# Designing a minibinder for D-aminoacyl-tRNA deacylase

The target is D-aminoacyl-tRNA deacylase from core chlorophytes.

Target sequence: MRAVVQRVKKASVKVDGEVVSSIGPGLLCLVGLRDTDTEKDSEYIVRKIVGLRLWASEDGSKAWNQSVVQRDYGILCVSQFTLFSRLKGAGKPDYSKAMPPQQAREAYAAFMQRLAQACRPERVFDGVFGAMMDVSLVNDGPVTILLDSQDPNNQSLGNGGQPASQSSPSSQDA

Starting binder: NLEEIVKKIGKEVKKELKKAGIKVKKNGEVVYKDKKEFDKVAEFVIKRAKEIGIEINEYEAVQVIKAVLREMRKELLEAQ

In silico complex, binder last:
Amino acid sequence: MRAVVQRVKKASVKVDGEVVSSIGPGLLCLVGLRDTDTEKDSEYIVRKIVGLRLWASEDGSKAWNQSVVQRDYGILCVSQFTLFSRLKGAGKPDYSKAMPPQQAREAYAAFMQRLAQACRPERVFDGVFGAMMDVSLVNDGPVTILLDSQDPNNQSLGNGGQPASQSSPSSQDA
Amino acid sequence: NLEEIVKKIGKEVKKELKKAGIKVKKNGEVVYKDKKEFDKVAEFVIKRAKEIGIEINEYEAVQVIKAVLREMRKELLEAQ
Repeated sequence: MRAVVQRVKKASVKVDGEVVSSIGPGLLCLVGLRDTDTEKDSEYIVRKIVGLRLWASEDGSKAWNQSVVQRDYGILCVSQFTLFSRLKGAGKPDYSKAMPPQQAREAYAAFMQRLAQACRPERVFDGVFGAMMDVSLVNDGPVTILLDSQDPNNQSLGNGGQPASQSSPSSQDA
Repeated sequence: NLEEIVKKIGKEVKKELKKAGIKVKKNGEVVYKDKKEFDKVAEFVIKRAKEIGIEINEYEAVQVIKAVLREMRKELLEAQ
């Protein structure tokens, strides 16, 4: 399961010219379901969305200190199967690793319910699954975080999940 | 069952939301001063749904509240 998480001053979704969801300050999350995702993947993404510390402390003295839940901000999620694009040599994306639409509809609804249970449900908003959506946002920063349940804690950017004390480049002097 | 609940008690829920100072903006944003006031309305919805023979949890109660707030937003937009 993947998510693109953006810190926003505001965000909204329109379908057929009508606003169906809107938030002020908070998170816009584009959520993609992989063909092999299970509830374990859903639990990981929910935990990260509600737990990411993307705001300063109340007095401003500590950066990256407070979560969306601690700030009582909104979370607007939209389904985004294109997060599982495979790029082939002809430039046409291949989405065969995205969860099939009927299965994805049910799994996404379960994901949204889990997210709402992990925070205040009145702060959690959805688009319209499978619809063409106009997504508007003002990114705040900007701040954008990529999440992948198959790469927990984005550890692929480090030494394969090894402790930071083992990441010394000097041990590899060639 | 959520449509049935809104049909039967939606006016009562709307009155409770107004009493609690819970508002919706034209853009759809839900505004309240205190989370406890929102929780009281959710408890009211659960109780009233049970009285009409429908058992719901807190999540379903919030979906009922959101449906009522969407109707209030439509009224706000039409008053222009």

All structures and binding effects here are computed, not measured.

## The binder's strands and nearby loops

Against the starting design, V24I is predicted to give a better binder. Neither side chain makes steady target contact from this first-strand position, so any effect is probably indirect. Elsewhere, binder K35 gains a salt bridge to target E122 and binder N57 a hydrogen bond to target Q113, while binder D39 loses its salt bridge to target R120. This mutant becomes the current lead.

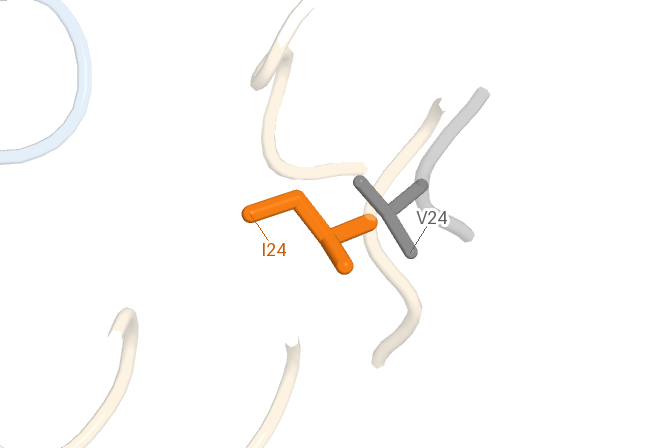
V24I, with the old side chain gray and the new one orange; target residues, blue in these close-ups, are too distant to appear. These views use one predicted model apiece and draw its polar contacts as dashes; the description keeps to bonds found in a majority of the models.

With N27K/K33D/K35S, predicted affinity falls sharply, and no reliable bound arrangement emerges. In the current lead, binder N27 hydrogen-bonds to the backbone of target S22, K33 has no steady contact, and K35 pairs with target E122. Any of the three substitutions could be responsible.

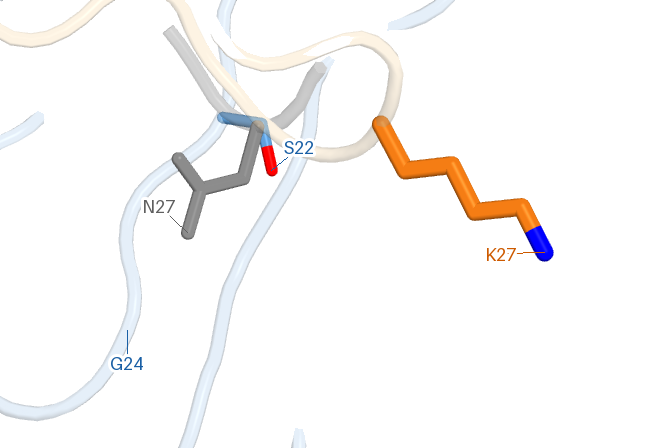
N27K laid onto the earlier pose, near target S22 and G24.

N27K alone renders the binder far less potent in the prediction, again without a credible complex. A long, charged lysine may fit this loop beside target S22 less well than a compact asparagine.

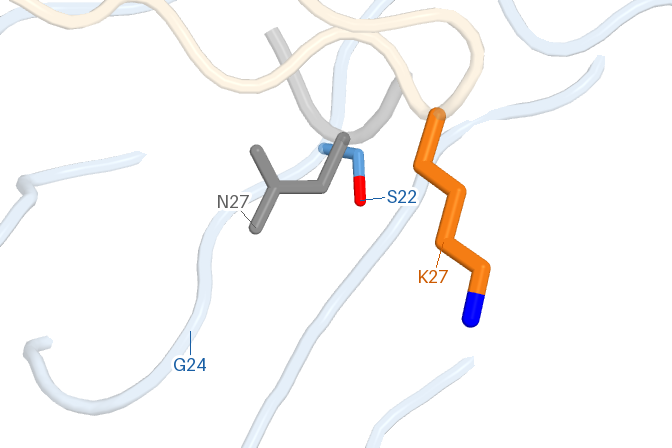
The single substitution N27K on the earlier pose, with target S22 and G24.

K35S alone is also predicted to leave a much poorer binder, with its placement uncertain. Serine is too short and lacks the charge to replace the salt bridge from the second helix to target E122.

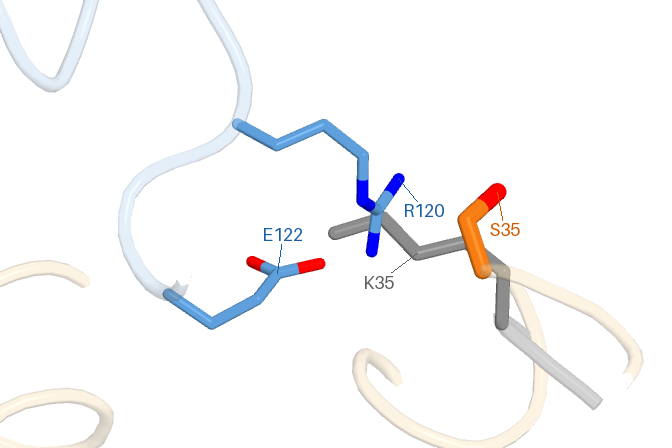
K35S beside target R120 and E122.

With L17A/G28M/V30L, computed affinity drops steeply and docking becomes unreliable. Binder L17 has no steady target contact, but in the second strand G28 grazes target S22 and F125, and V30 rests against target E122 with a backbone hydrogen bond to R123. Larger side chains might crowd this strand, though the effects are not separated.

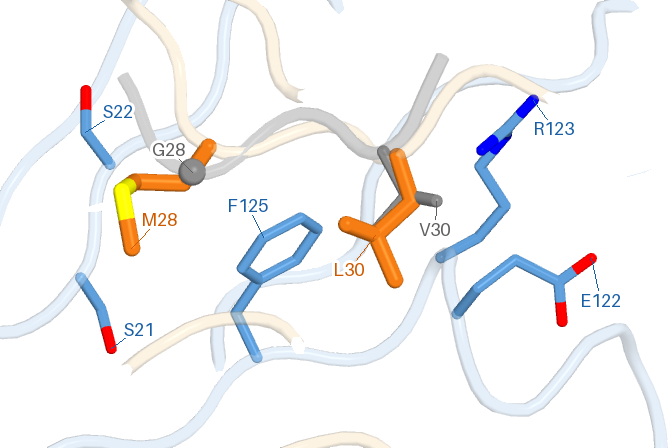
G28M and V30L near target S21, S22, E122, R123 and F125.

## The third helix and the rim around target E122

Y59D/Q63E makes the modelled binder far less potent, with no trustworthy pose. Binder Y59 lies against M112 and A116 of a target helix, while Q63 just brushes target V124. Two carboxylates are plausibly a poor match for this nonpolar surface.

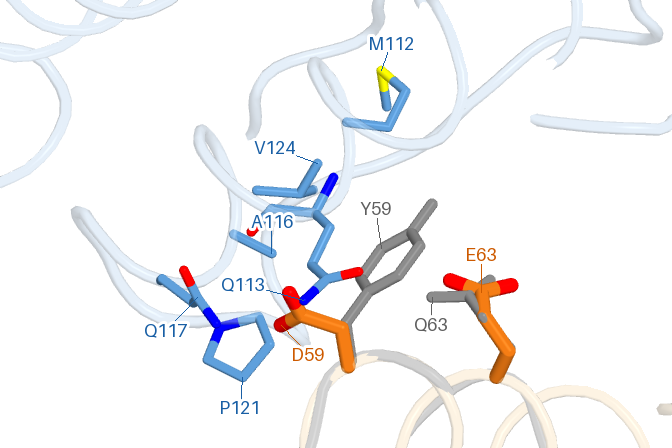
Y59D and Q63E laid onto the earlier pose, with target M112, Q113, A116, Q117, P121 and V124.

Y59F is predicted to leave binding about unchanged. Phenylalanine keeps the contacts with target M112 and A116 and adds V124, suggesting that the hydroxyl is dispensable. The current lead keeps tyrosine.

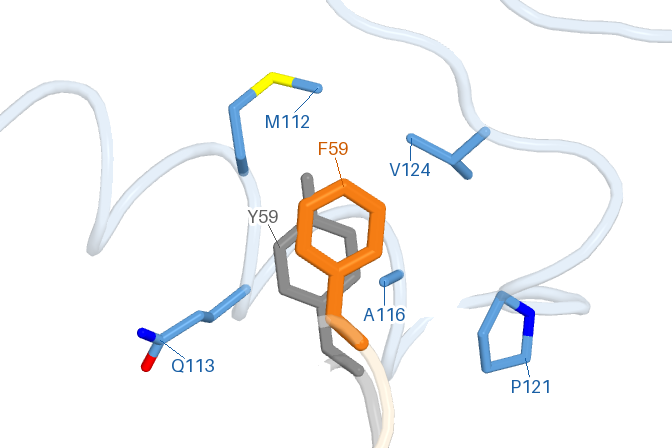
Y59F among target M112, Q113, A116, P121 and V124.

With Y32L, expected affinity falls a long way, and the complex is poorly defined. Binder Y32, in a loop, hydrogen-bonds to target R120 and E122 and leans on E122. Leucine offers neither the polar group nor the flat ring.

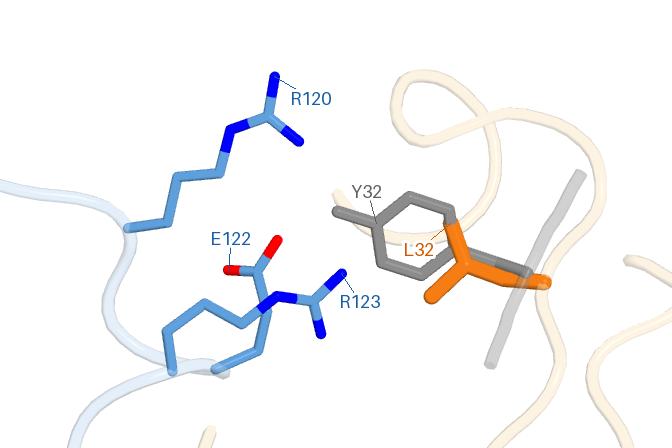
Y32L laid onto the earlier pose, beside target R120, E122 and R123.

E29F/K35E/E58Y renders the binder far weaker in the prediction, with no convincing placement. Binder E29 has no steady contact in the current lead, and E58 touches target P121. K35E is a natural suspect because it turns a salt bridge with target E122 into likely repulsion, but it is not tested alone.

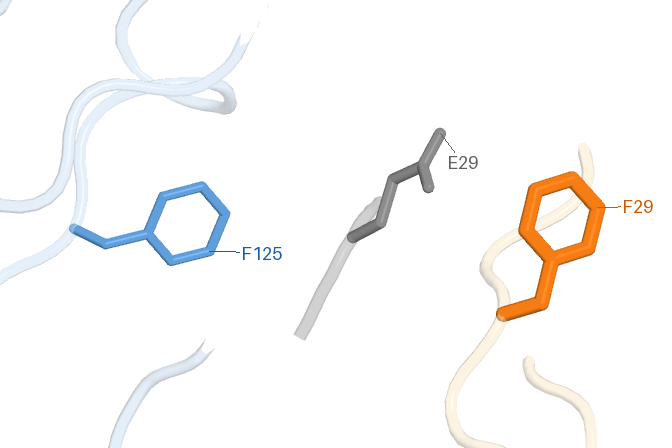
E29F laid onto the earlier pose, near target F125.

Against the current lead, E58L is predicted to give a better binder. Both side chains meet target P121 from the third helix, and an uncharged one probably suits the nonpolar proline ring better. Although binder N27 loses its hydrogen bond to target S22, the substitution is carried forward.

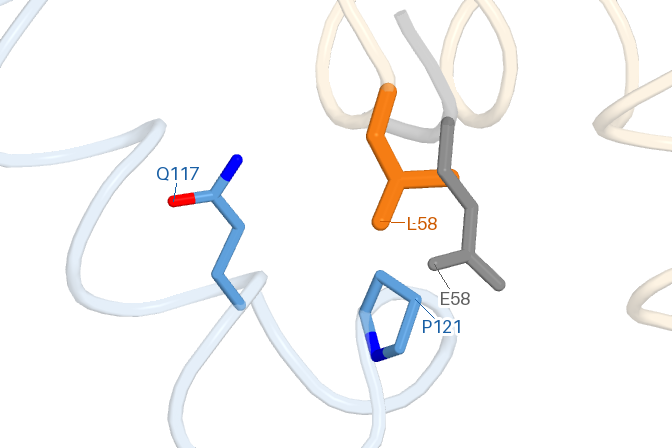
E58L next to target Q117 and P121.

With K35S on this updated background, predicted affinity again plunges and no dependable pose is found. Binder K35 here lies along target R120 as well as pairing with E122, and serine presumably replaces neither interaction.

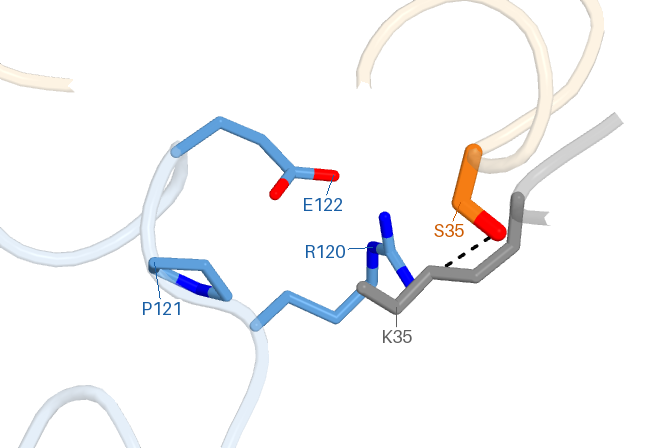
K35S near target R120, P121 and E122.

K23Y/Y59F renders the binder more potent in the model, and both substitutions join the current lead. Binder position 23 has no steady target contact before or after. F59 keeps target M112 and A116, adds V124 and D126, and makes a backbone hydrogen bond to Q113, while binder N57 loses its bond to Q113. The broader contact may help, but Y59F alone was neutral earlier, so it cannot simply take the credit.

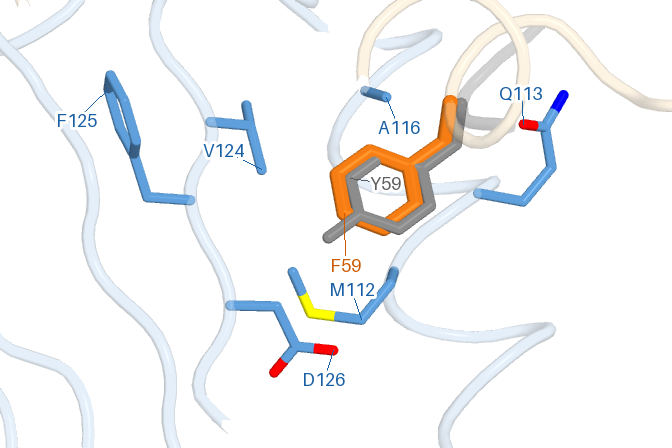
Y59F with target M112, Q113, A116, V124, F125 and D126.

## The second strand and the target's charged edge

L17A/E29R/A67E is predicted to leave a far better binder, and all three substitutions are kept. Binder positions 17 and 67 make no steady target contact either way. Where E29 had none, R29 forms a salt bridge and a backbone hydrogen bond with D72 in a target loop, and lies against target R123 despite their like charges. These contacts are the likeliest explanation, though no mutant isolates E29R.

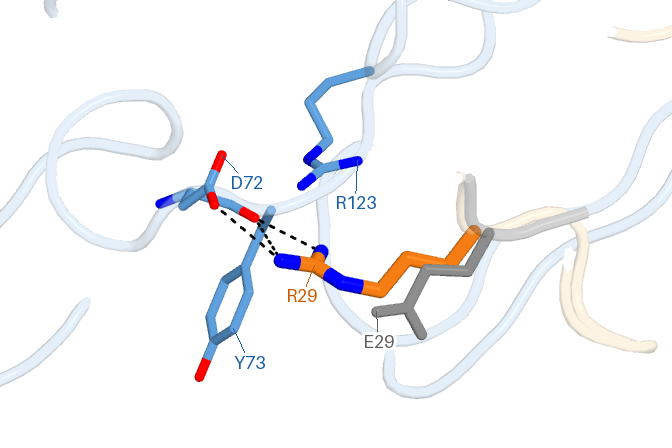
E29R beside target D72, Y73 and R123.

With V30A/K66D, computed affinity falls heavily and the binder's position becomes uncertain. Alanine trims the side chain that binder V30 sets against target E122. In the third helix, binder K66 touches target E122 and F125 and hydrogen-bonds to the backbone of V124. Aspartate lacks lysine's reach and donor group and brings negative charge near E122, so either substitution could hurt.

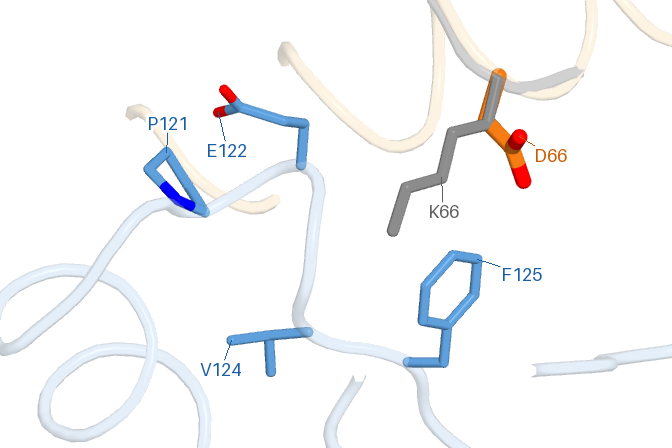
K66D laid onto the earlier pose, with target P121, E122, V124 and F125.

## Contacts on either side of target P121

L58K/F59A renders the binder far less potent in the prediction. Binder K58 loses the steady contact leucine had with target P121. A59 only skims target Q113, A116 and P121, giving up the ring's contacts with M112, V124 and D126. Lost nonpolar contact probably explains the drop, with each substitution's share unknown.

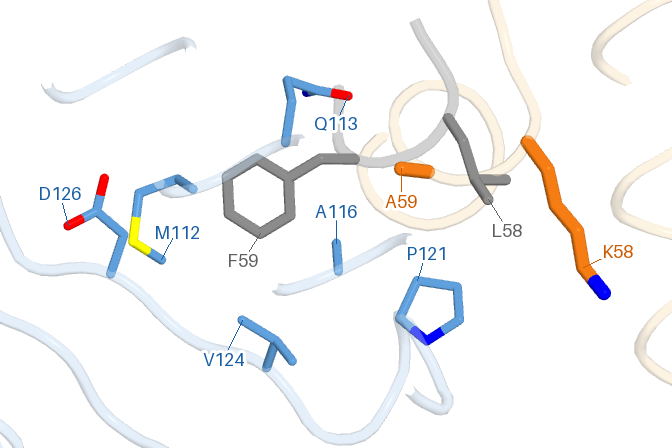
L58K and F59A facing target M112, Q113, A116, P121, V124 and D126.

K26E/Y32N is predicted to give a much poorer binder. E26 loses the faint contact binder K26 had with target S22. N32 keeps the hydrogen bonds to target R120 and E122 but no longer nestles against E122. Binder K35 also loses its salt bridge to E122, and binder N27 its backbone bond to target I23. Hydrogen bonding alone may be insufficient at position 32, although K26E could contribute.

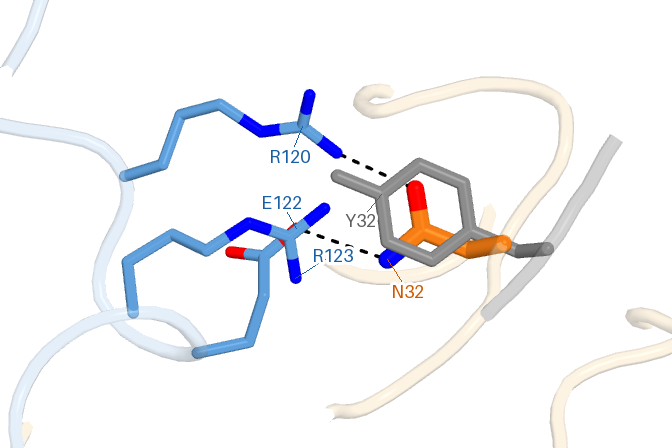
Y32N beside target R120, E122 and R123.

With L58Q, predicted affinity stays about where it was, and the current lead keeps leucine. Glutamine still touches target P121, and the hydrogen bond to target Q113 passes from binder F59 to N57. The earlier gain from E58L may therefore owe more to removing charge than to leucine itself.

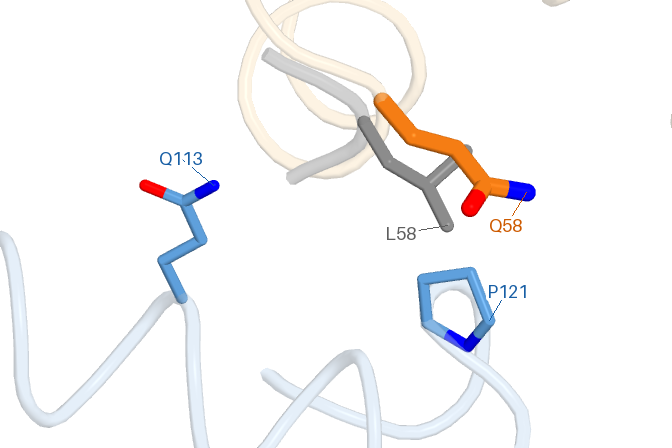
L58Q near target Q113 and P121.

## What this target wants from a binder

The best design overall carries L17A/K23Y/V24I/E29R/E58L/Y59F/A67E. It has a confidently modelled interface and is predicted to bind far better than the starting design.

Final binder: NLEEIVKKIGKEVKKEAKKAGIYIKKNGRVVYKDKKEFDKVAEFVIKRAKEIGIEINLFEAVQVIKEVLREMRKELLEAQ

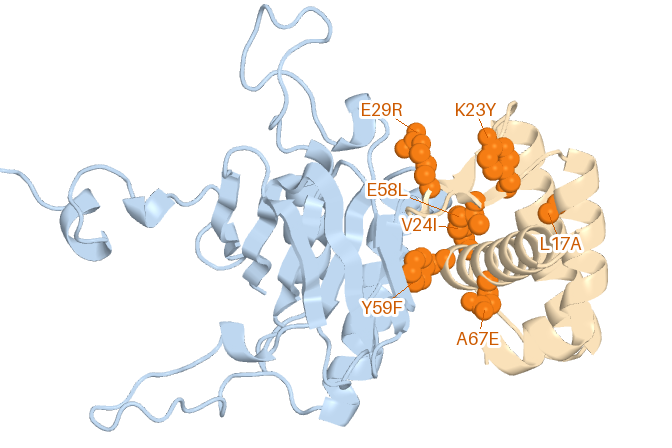
The final complex, with the target pale blue, the binder pale orange and the substituted side chains as orange spheres.

The predictions favor surrounding target E122 with binder V30, Y32, K35, F38, V62 and K66. Single substitutions support lysine at 35 for the salt bridge, tyrosine at 32 for both hydrogen bonding and packing, and asparagine at 27 beside target S22 and I23.

On the third helix, they favor an aromatic ring at binder position 59 over target M112, A116 and V124, and an uncharged leucine or glutamine at 58 against target P121. Arginine at binder position 29, reaching target D72, also looks favorable, though that evidence comes from a triple mutant.

Avoid N27K, Y32L and K35S, each predicted to be very damaging alone. Combined mutants also argue, less conclusively, against acidic residues at binder positions 35, 59 and 66, a small side chain at 59, and added bulk at 28 and 30.